Design review of a minibinder against a Colwelliaceae DUF924 protein

The site on this DUF924 domain-containing protein from Colwelliaceae posed a problem of mixed chemistry. Methionine and aromatic side chains lay among glutamines, an asparagine and charges of both signs, so a binder had to cover nonpolar surface while accommodating the polar groups around it. All structures were modelled, and each gain, loss or preservation of binding was a computed judgment, never a measurement.

Target sequence: MSANIEKVIEFWFGEIKDQLSAAEKQQLWYQSTPQQDEQIRQQFEHLYEQACQGALDAWQRTAKGCMALIILLDQMPRNMYRGSKQAFMSDHVALKVCLHGLEQGFDRELQLVERCFFYHPLEHSEELKHQELCVVEFERLHQVYQGQAQQMFIRNGLDFAMKHRDIIAEFGRFPHRNKVLQRDSSAAELEYLKHGPSFGQ

Starting binder sequence: DKKESLLYKGMWYIAQYAAFMGKSSEEALKEGEKYFKEYKEKNPSVEELEKKLEEIKKAFEKALKEKGRTLRF

The starting design had 73 residues in three helices and a tail. Its first helix ran across the target from Arg155 and Met152 to Gln26, and its tail lay against the target's Tyr30. Each trial made one substitution in the incumbent, the best design up to that point.

Trial 1. Asparagine went in place of Trp12, a first-helix residue that packed against the target's Tyr30, Met152 and Asn156 and hydrogen-bonded to Gln26. The substitution was expected to lower affinity sharply and was dropped. The variant could not be placed reliably on the target. A small amide probably could not fill the space of an indole ring.

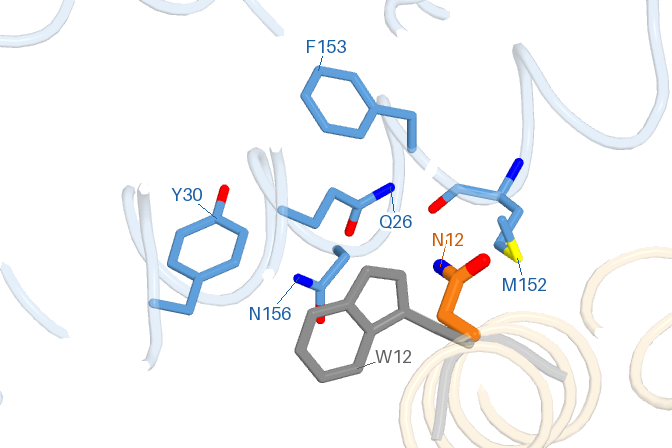
Asparagine (orange) in place of Trp12 (gray), laid onto the earlier design's pose, with target residues Gln26, Tyr30, Met152, Phe153 and Asn156 in blue. Here and below, any dashes link polar atoms that lie close in one sampled model; the description keeps to bonds found in a majority of the models.

Trial 2. Phenylalanine was tried in place of the neighbouring Met11, which lay against the target's Gln148 and Met152. It was predicted to be severely detrimental to binding, and methionine stayed. No dependable binding arrangement emerged. A rigid ring may not have fitted where a flexible chain had.

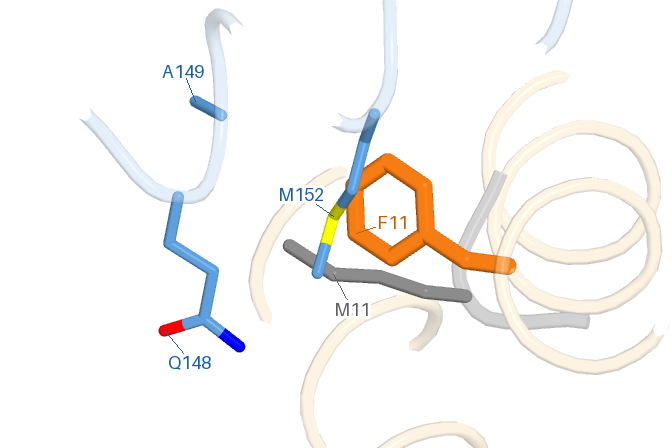
Phenylalanine in place of Met11, with target residues Gln148, Ala149 and Met152.

Trial 3. Aspartate went in place of Ser5, which only grazed the target's Arg155 from the start of the first helix. The variant looked like a better binder in the model and became the incumbent. Asp5 formed a salt bridge with Arg155, and the binder's Arg69 gained a hydrogen bond to the backbone of target Gln31. Pairing a carboxylate with the nearby positive charge was the likely benefit.

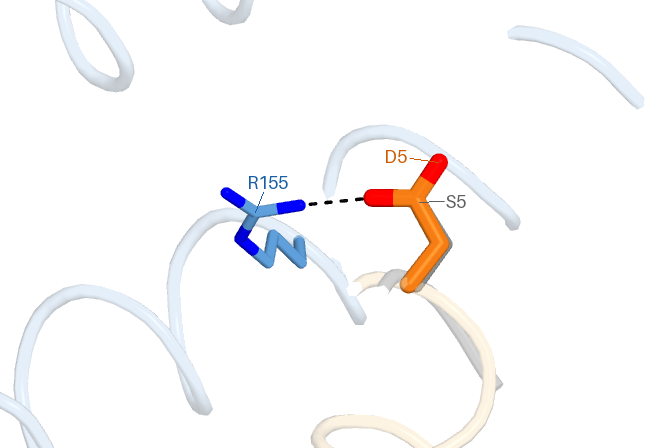
Aspartate in place of Ser5, with target residue Arg155.

Trial 4. Isoleucine was put in place of Arg72 in the tail. The arginine packed against the target's Tyr30, Arg82 and Gly200, despite sharing Arg82's charge, and made hydrogen bonds to Ser32, a salt bridge to Asp37 and a backbone hydrogen bond with Tyr30. Predicted binding worsened, so arginine remained. Isoleucine kept the backbone bond and touched Tyr30, Gln31 and Ser32, but lost the side-chain polar bonds and the reach to Arg82 and Gly200. A branched hydrocarbon apparently suited these polar surroundings poorly.

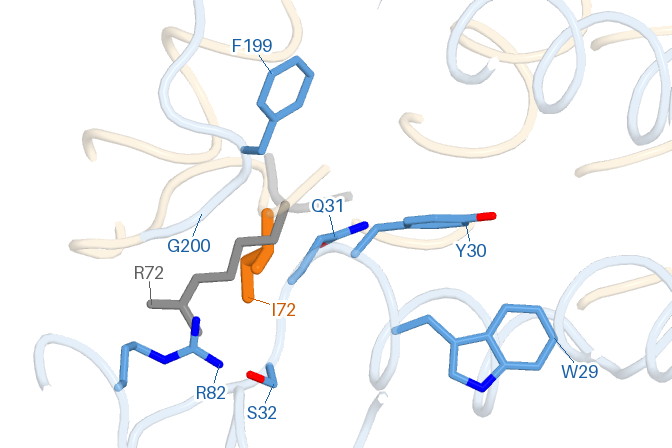
Isoleucine in place of Arg72, with target residues including Tyr30, Gln31, Ser32, Arg82 and Gly200.

Trial 5. Phenylalanine went in place of Trp12, which in this incumbent rested on the target's Tyr30, Met152 and Asn156. The computed call was worse, and tryptophan stayed. Phenylalanine touched the same residues, while the binder's Arg72 lost a hydrogen bond to target Ser32. The smaller ring may have covered the same patch less completely.

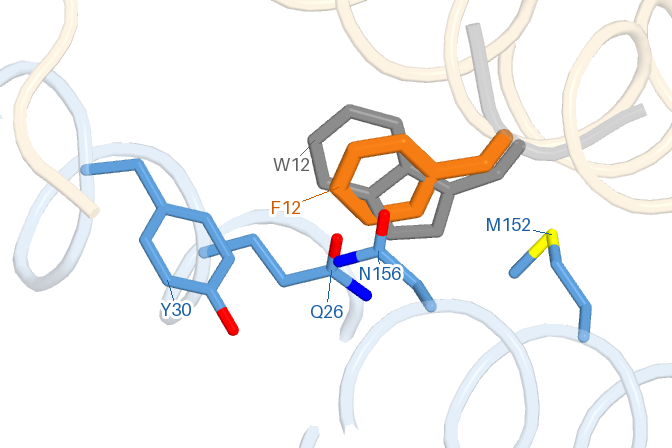
Phenylalanine in place of Trp12, with target residues Gln26, Tyr30, Met152 and Asn156.

Trial 6. Tyrosine was tried in place of Trp12, against the same Tyr30, Met152 and Asn156 of the target. It was expected to lower affinity and was not kept. Tyrosine hydrogen-bonded to target Gln26 but lost Tyr30. Elsewhere, the binder's Gln16 gained packing on Gln26 and its Arg69 lost the bond to Gln31. A new hydrogen bond apparently did not compensate for the indole's breadth.

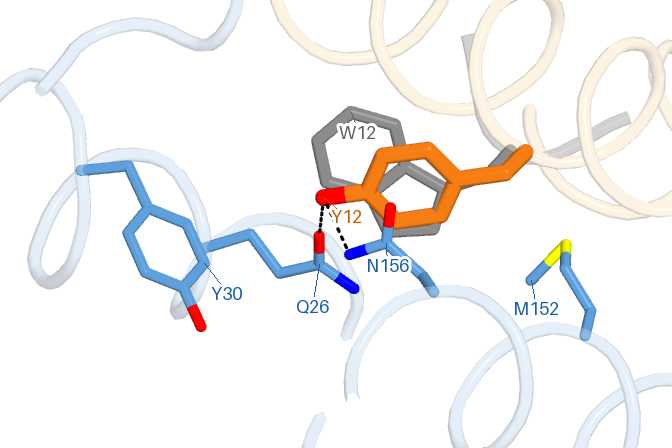
Tyrosine in place of Trp12, with target residues Gln26, Tyr30, Met152 and Asn156.

Trial 7. Valine went in place of Ala15, a first-helix residue with no consistent target contact. It was predicted to be beneficial for binding and was carried forward. Val15 reached the target's Met152, and the binder's Gln16 settled against Gln26, although its Leu29 left Ala149. The added methyl groups probably filled a gap beside the methionine.

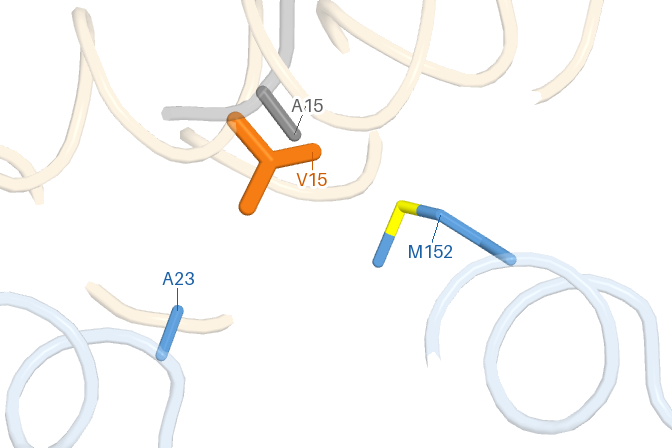
Valine in place of Ala15, with target residues Ala23 and Met152.

Trial 8. Glutamate was put in place of Met11, which packed against the target's Gln148 and Met152. The modelled variant looked like a far worse binder than the incumbent and was discarded. Glutamate kept both neighbours and even hydrogen-bonded to Gln148, though the binder's Tyr8 and Phe73 lost contact with Gln148 and Phe199, respectively. Partly burying a charge beside Met152 was the likely cost. Together with trial 2, this suggested a need for both flexibility and nonpolar character.

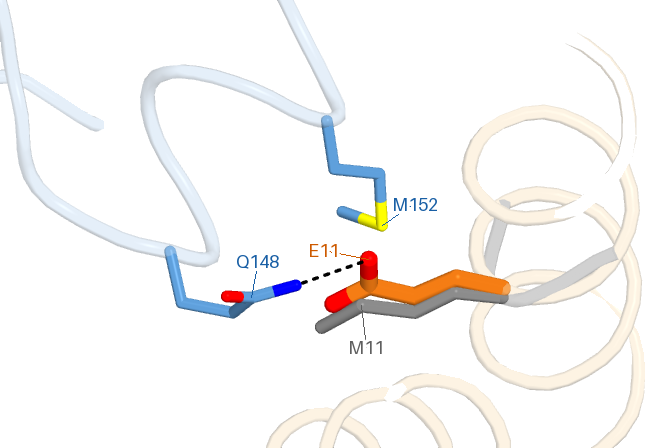
Glutamate in place of Met11, with target residues Gln148 and Met152.

Trial 9. Isoleucine went in place of Ala19, which touched the target's Ala23 from the far end of the first helix. Predicted binding improved, and this variant became the incumbent. Ile19 extended across Ala23, Gln26 and Gln27. The binder's Leu29 regained Ala149, while its Gln16 and Ser25 gave up some contacts. The larger side chain probably helped by covering more of this target helix.

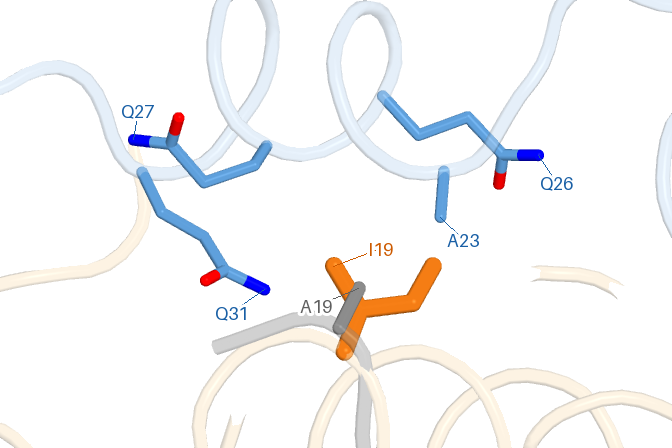
Isoleucine in place of Ala19, with target residues Ala23, Gln26, Gln27 and Gln31.

Trial 10. Leucine was tried in place of Trp12, which still lay against the target's Tyr30, Met152 and Asn156. The computed call was worse, so tryptophan remained. Leucine held Met152 and Asn156 but not Tyr30, and the contacts of the binder's Ile19 shifted from Gln26 to Glu24. Like the other replacements here, it seemed too small to fill the site.

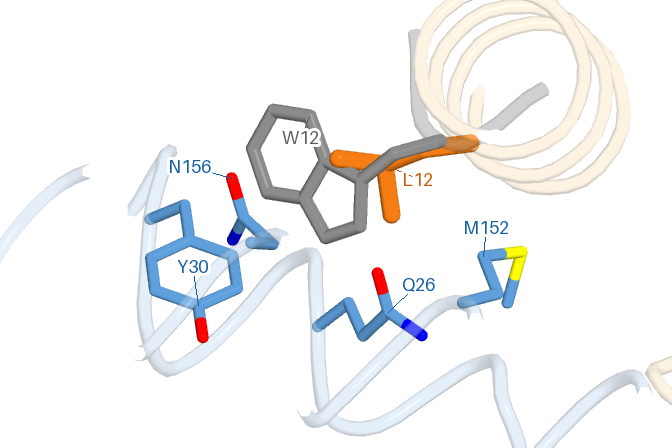
Leucine in place of Trp12, with target residues Gln26, Tyr30, Met152 and Asn156.

Trial 11. Leucine went in place of Ile19, which covered the target's Ala23, Gln26 and Gln27. It was expected to leave affinity about intact, and isoleucine was retained. Leucine lay on Ala23 and Glu24 instead, while the binder's Gln16 and Ser25 gained contacts and its Phe20 and Leu29 lost some. Nonpolar bulk seemed to matter more here than exact shape.

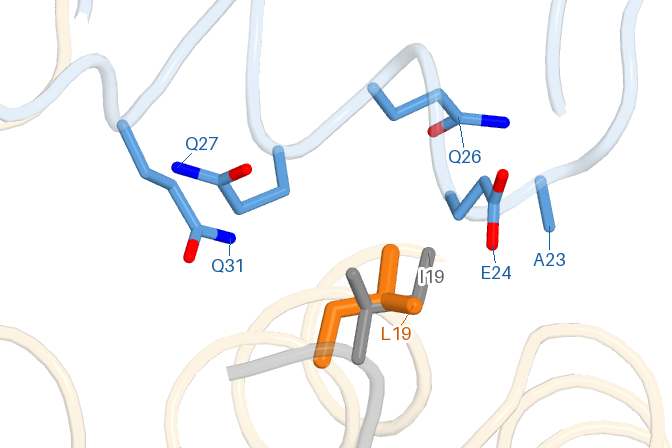
Leucine in place of Ile19, with target residues Ala23, Glu24, Gln26, Gln27 and Gln31.

Trial 12. Aspartate was put in place of Tyr8, whose ring spread from the first helix over the target's Gln148, Gln151, Met152 and Arg155. It was predicted to be detrimental to binding and was dropped. Aspartate touched only Met152 and Arg155, without forming a salt bridge. The binder's Glu4 also lost its bridge to Arg155, and its Phe73 lost a backbone bond with Phe199. Ring coverage was probably worth more than another acid near the arginine.

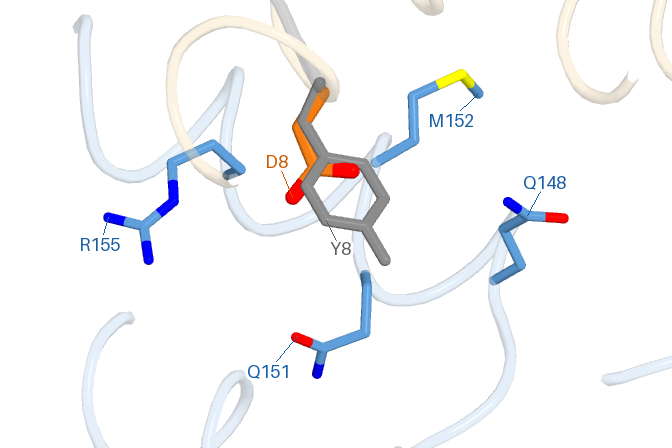
Aspartate in place of Tyr8, with target residues Gln148, Gln151, Met152 and Arg155.

Trial 13. Isoleucine went in place of Ser25, a second-helix residue that hydrogen-bonded to the backbone of the target's Ala23. In the model the variant looked like neither a better nor a worse binder, so serine stayed. Isoleucine exchanged that bond for packing on Ala22 and Ala23, and the binder's Phe20 lost Gln31. The gains and losses may simply have cancelled.

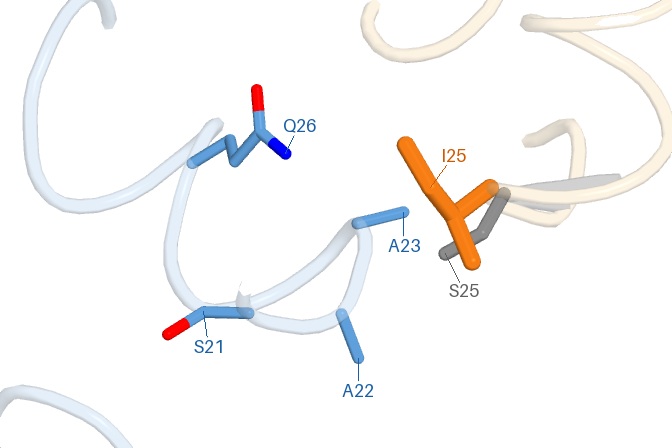
Isoleucine in place of Ser25, with target residues Ser21, Ala22, Ala23 and Gln26.

Trial 14. Glutamate was tried in place of Lys30, a second-helix residue that made no lasting contact with the target. Predicted binding held, and the incumbent was unchanged. Glutamate also stayed clear of the target, although the binder's Phe36 gained contact with Gln148. The position was probably too remote for its charge to matter.

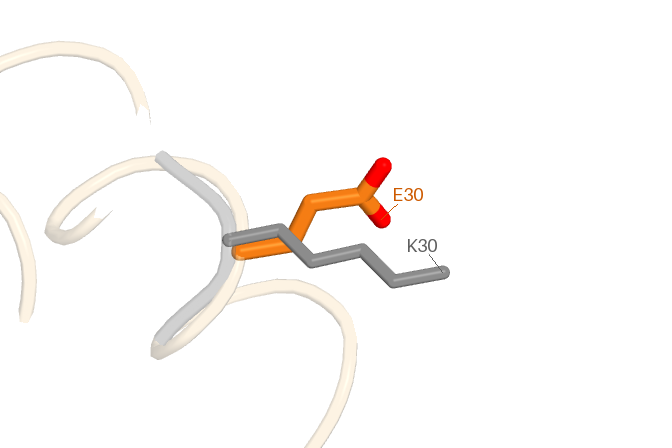
Glutamate in place of Lys30, with no target residue near enough to be drawn.

Trial 15. Aspartate went in place of Glu4, which formed a salt bridge from the first helix to the target's Arg155. The computed call was no difference, and glutamate was kept. The shorter acid hardly reached the arginine. The binder's Asp5 also paired with Arg155, which may have made the lost bridge dispensable.

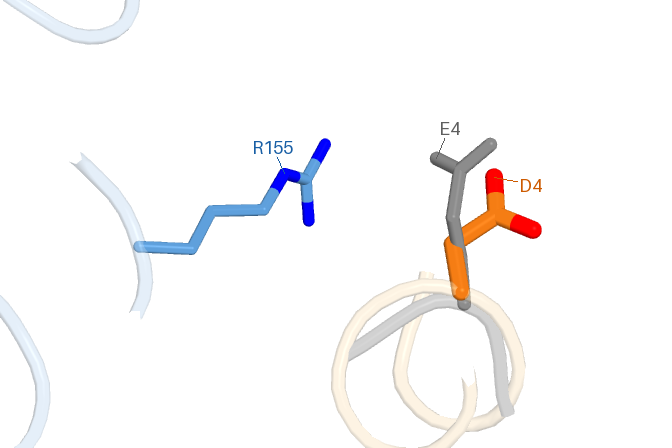
Aspartate in place of Glu4, with target residue Arg155.

Trial 16. Glutamine was put in place of Phe60, a third-helix residue that only brushed the target's Gln31. It was expected to lower affinity greatly and was rejected. Glutamine made no regular target contact, and the binder's Ile19 and Leu29 lost Gln26 and Ala149, respectively, amid other small shifts. These changes did not explain so large a loss. The phenylalanine may have supported the binder's own fold.

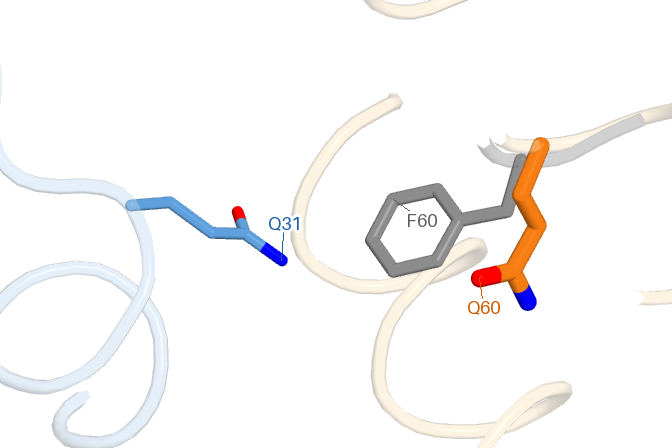
Glutamine in place of Phe60, with target residue Gln31.

Trial 17. Lysine went in place of Arg72, which in this incumbent lay against the target's Arg82 and shared a backbone hydrogen bond with Tyr30. It was predicted to be neutral for binding, and arginine stayed. Lysine preserved both interactions, packed on Tyr30 and hydrogen-bonded to the backbone of Ser32. Another long, polar side chain apparently served equally well, even with the like charge nearby.

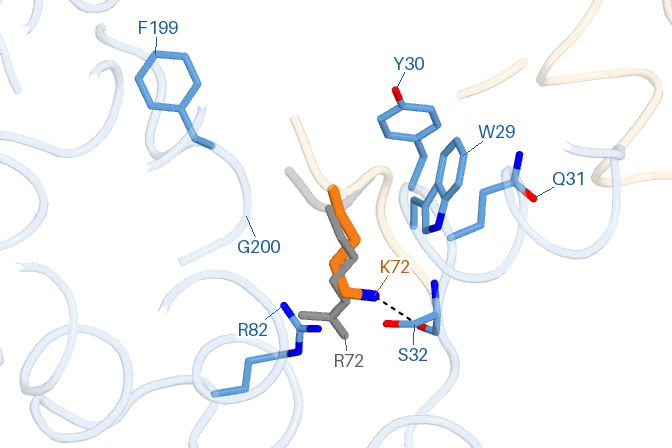
Lysine in place of Arg72, with target residues including Tyr30, Ser32 and Arg82.

Trial 18. Histidine was tried in place of Arg72, again beside the target's Arg82 and the Tyr30 backbone. The modelled variant looked about as good a binder as the incumbent and was not adopted. Histidine kept the backbone bond, packed on Tyr30, Gln31 and Arg82, and hydrogen-bonded to Arg82, while the binder's Phe73 lost Tyr30. Unlike isoleucine, both tolerated replacements were polar and reached Arg82, which may have been what the position required.

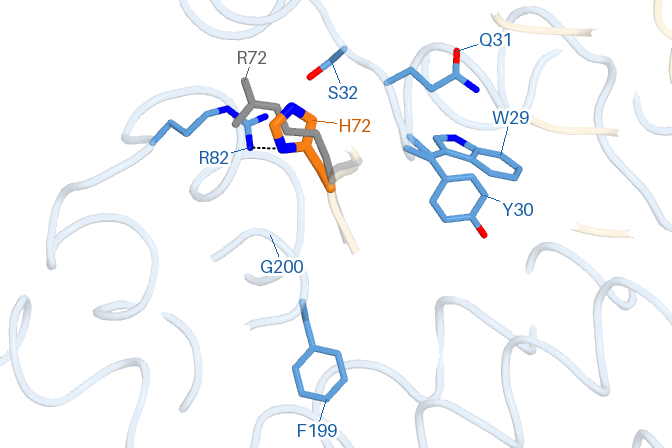
Histidine in place of Arg72, with target residues including Tyr30, Gln31 and Arg82.

The best design overall was the variant from trial 9, carrying aspartate in place of Ser5, valine in place of Ala15 and isoleucine in place of Ala19. It was predicted to bind far better than the starting design, and its interface was modelled with confidence.

Final binder sequence: DKKEDLLYKGMWYIVQYAIFMGKSSEEALKEGEKYFKEYKEKNPSVEELEKKLEEIKKAFEKALKEKGRTLRF

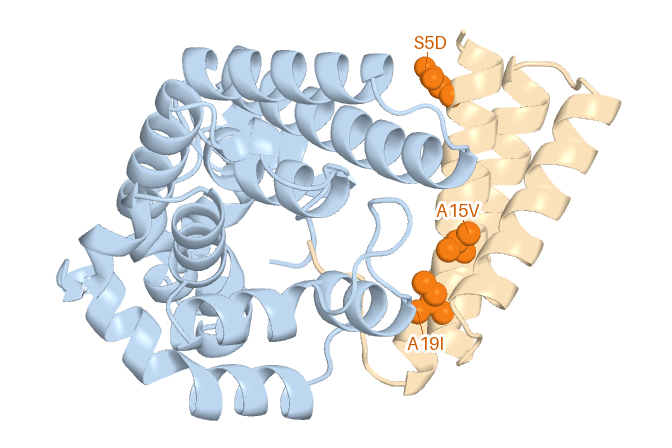
The final complex, with the target in pale blue, the binder in pale orange and the side chains that differ from the start as orange spheres.

The predictions favored a helix that enclosed the target's Met152 with aromatic and nonpolar side chains. On the binder, that meant tyrosine at position 8, flexible methionine at 11, valine at 15 and tryptophan at 12, which also spanned the target's Tyr30 and Asn156. At one end of the helix they favored aspartate at 5, paired with target Arg155, and at the other, isoleucine or leucine at 19, over target Ala23. In the tail, they favored a polar residue at 72 able to reach target Arg82, whether arginine, lysine or histidine. Binder positions 4, 25 and 30 tolerated the substitutions tried.

The predictions argued against a smaller residue at binder position 12, a rigid ring at 11, an acid at 8 or 11, and isoleucine at 72. They also favored keeping the binder's Phe60, despite its scant contact with the target. In these models, new polar bonds did not rescue the replacement of a well-fitted packing residue, and every gain came from replacing a small side chain that had made little contact.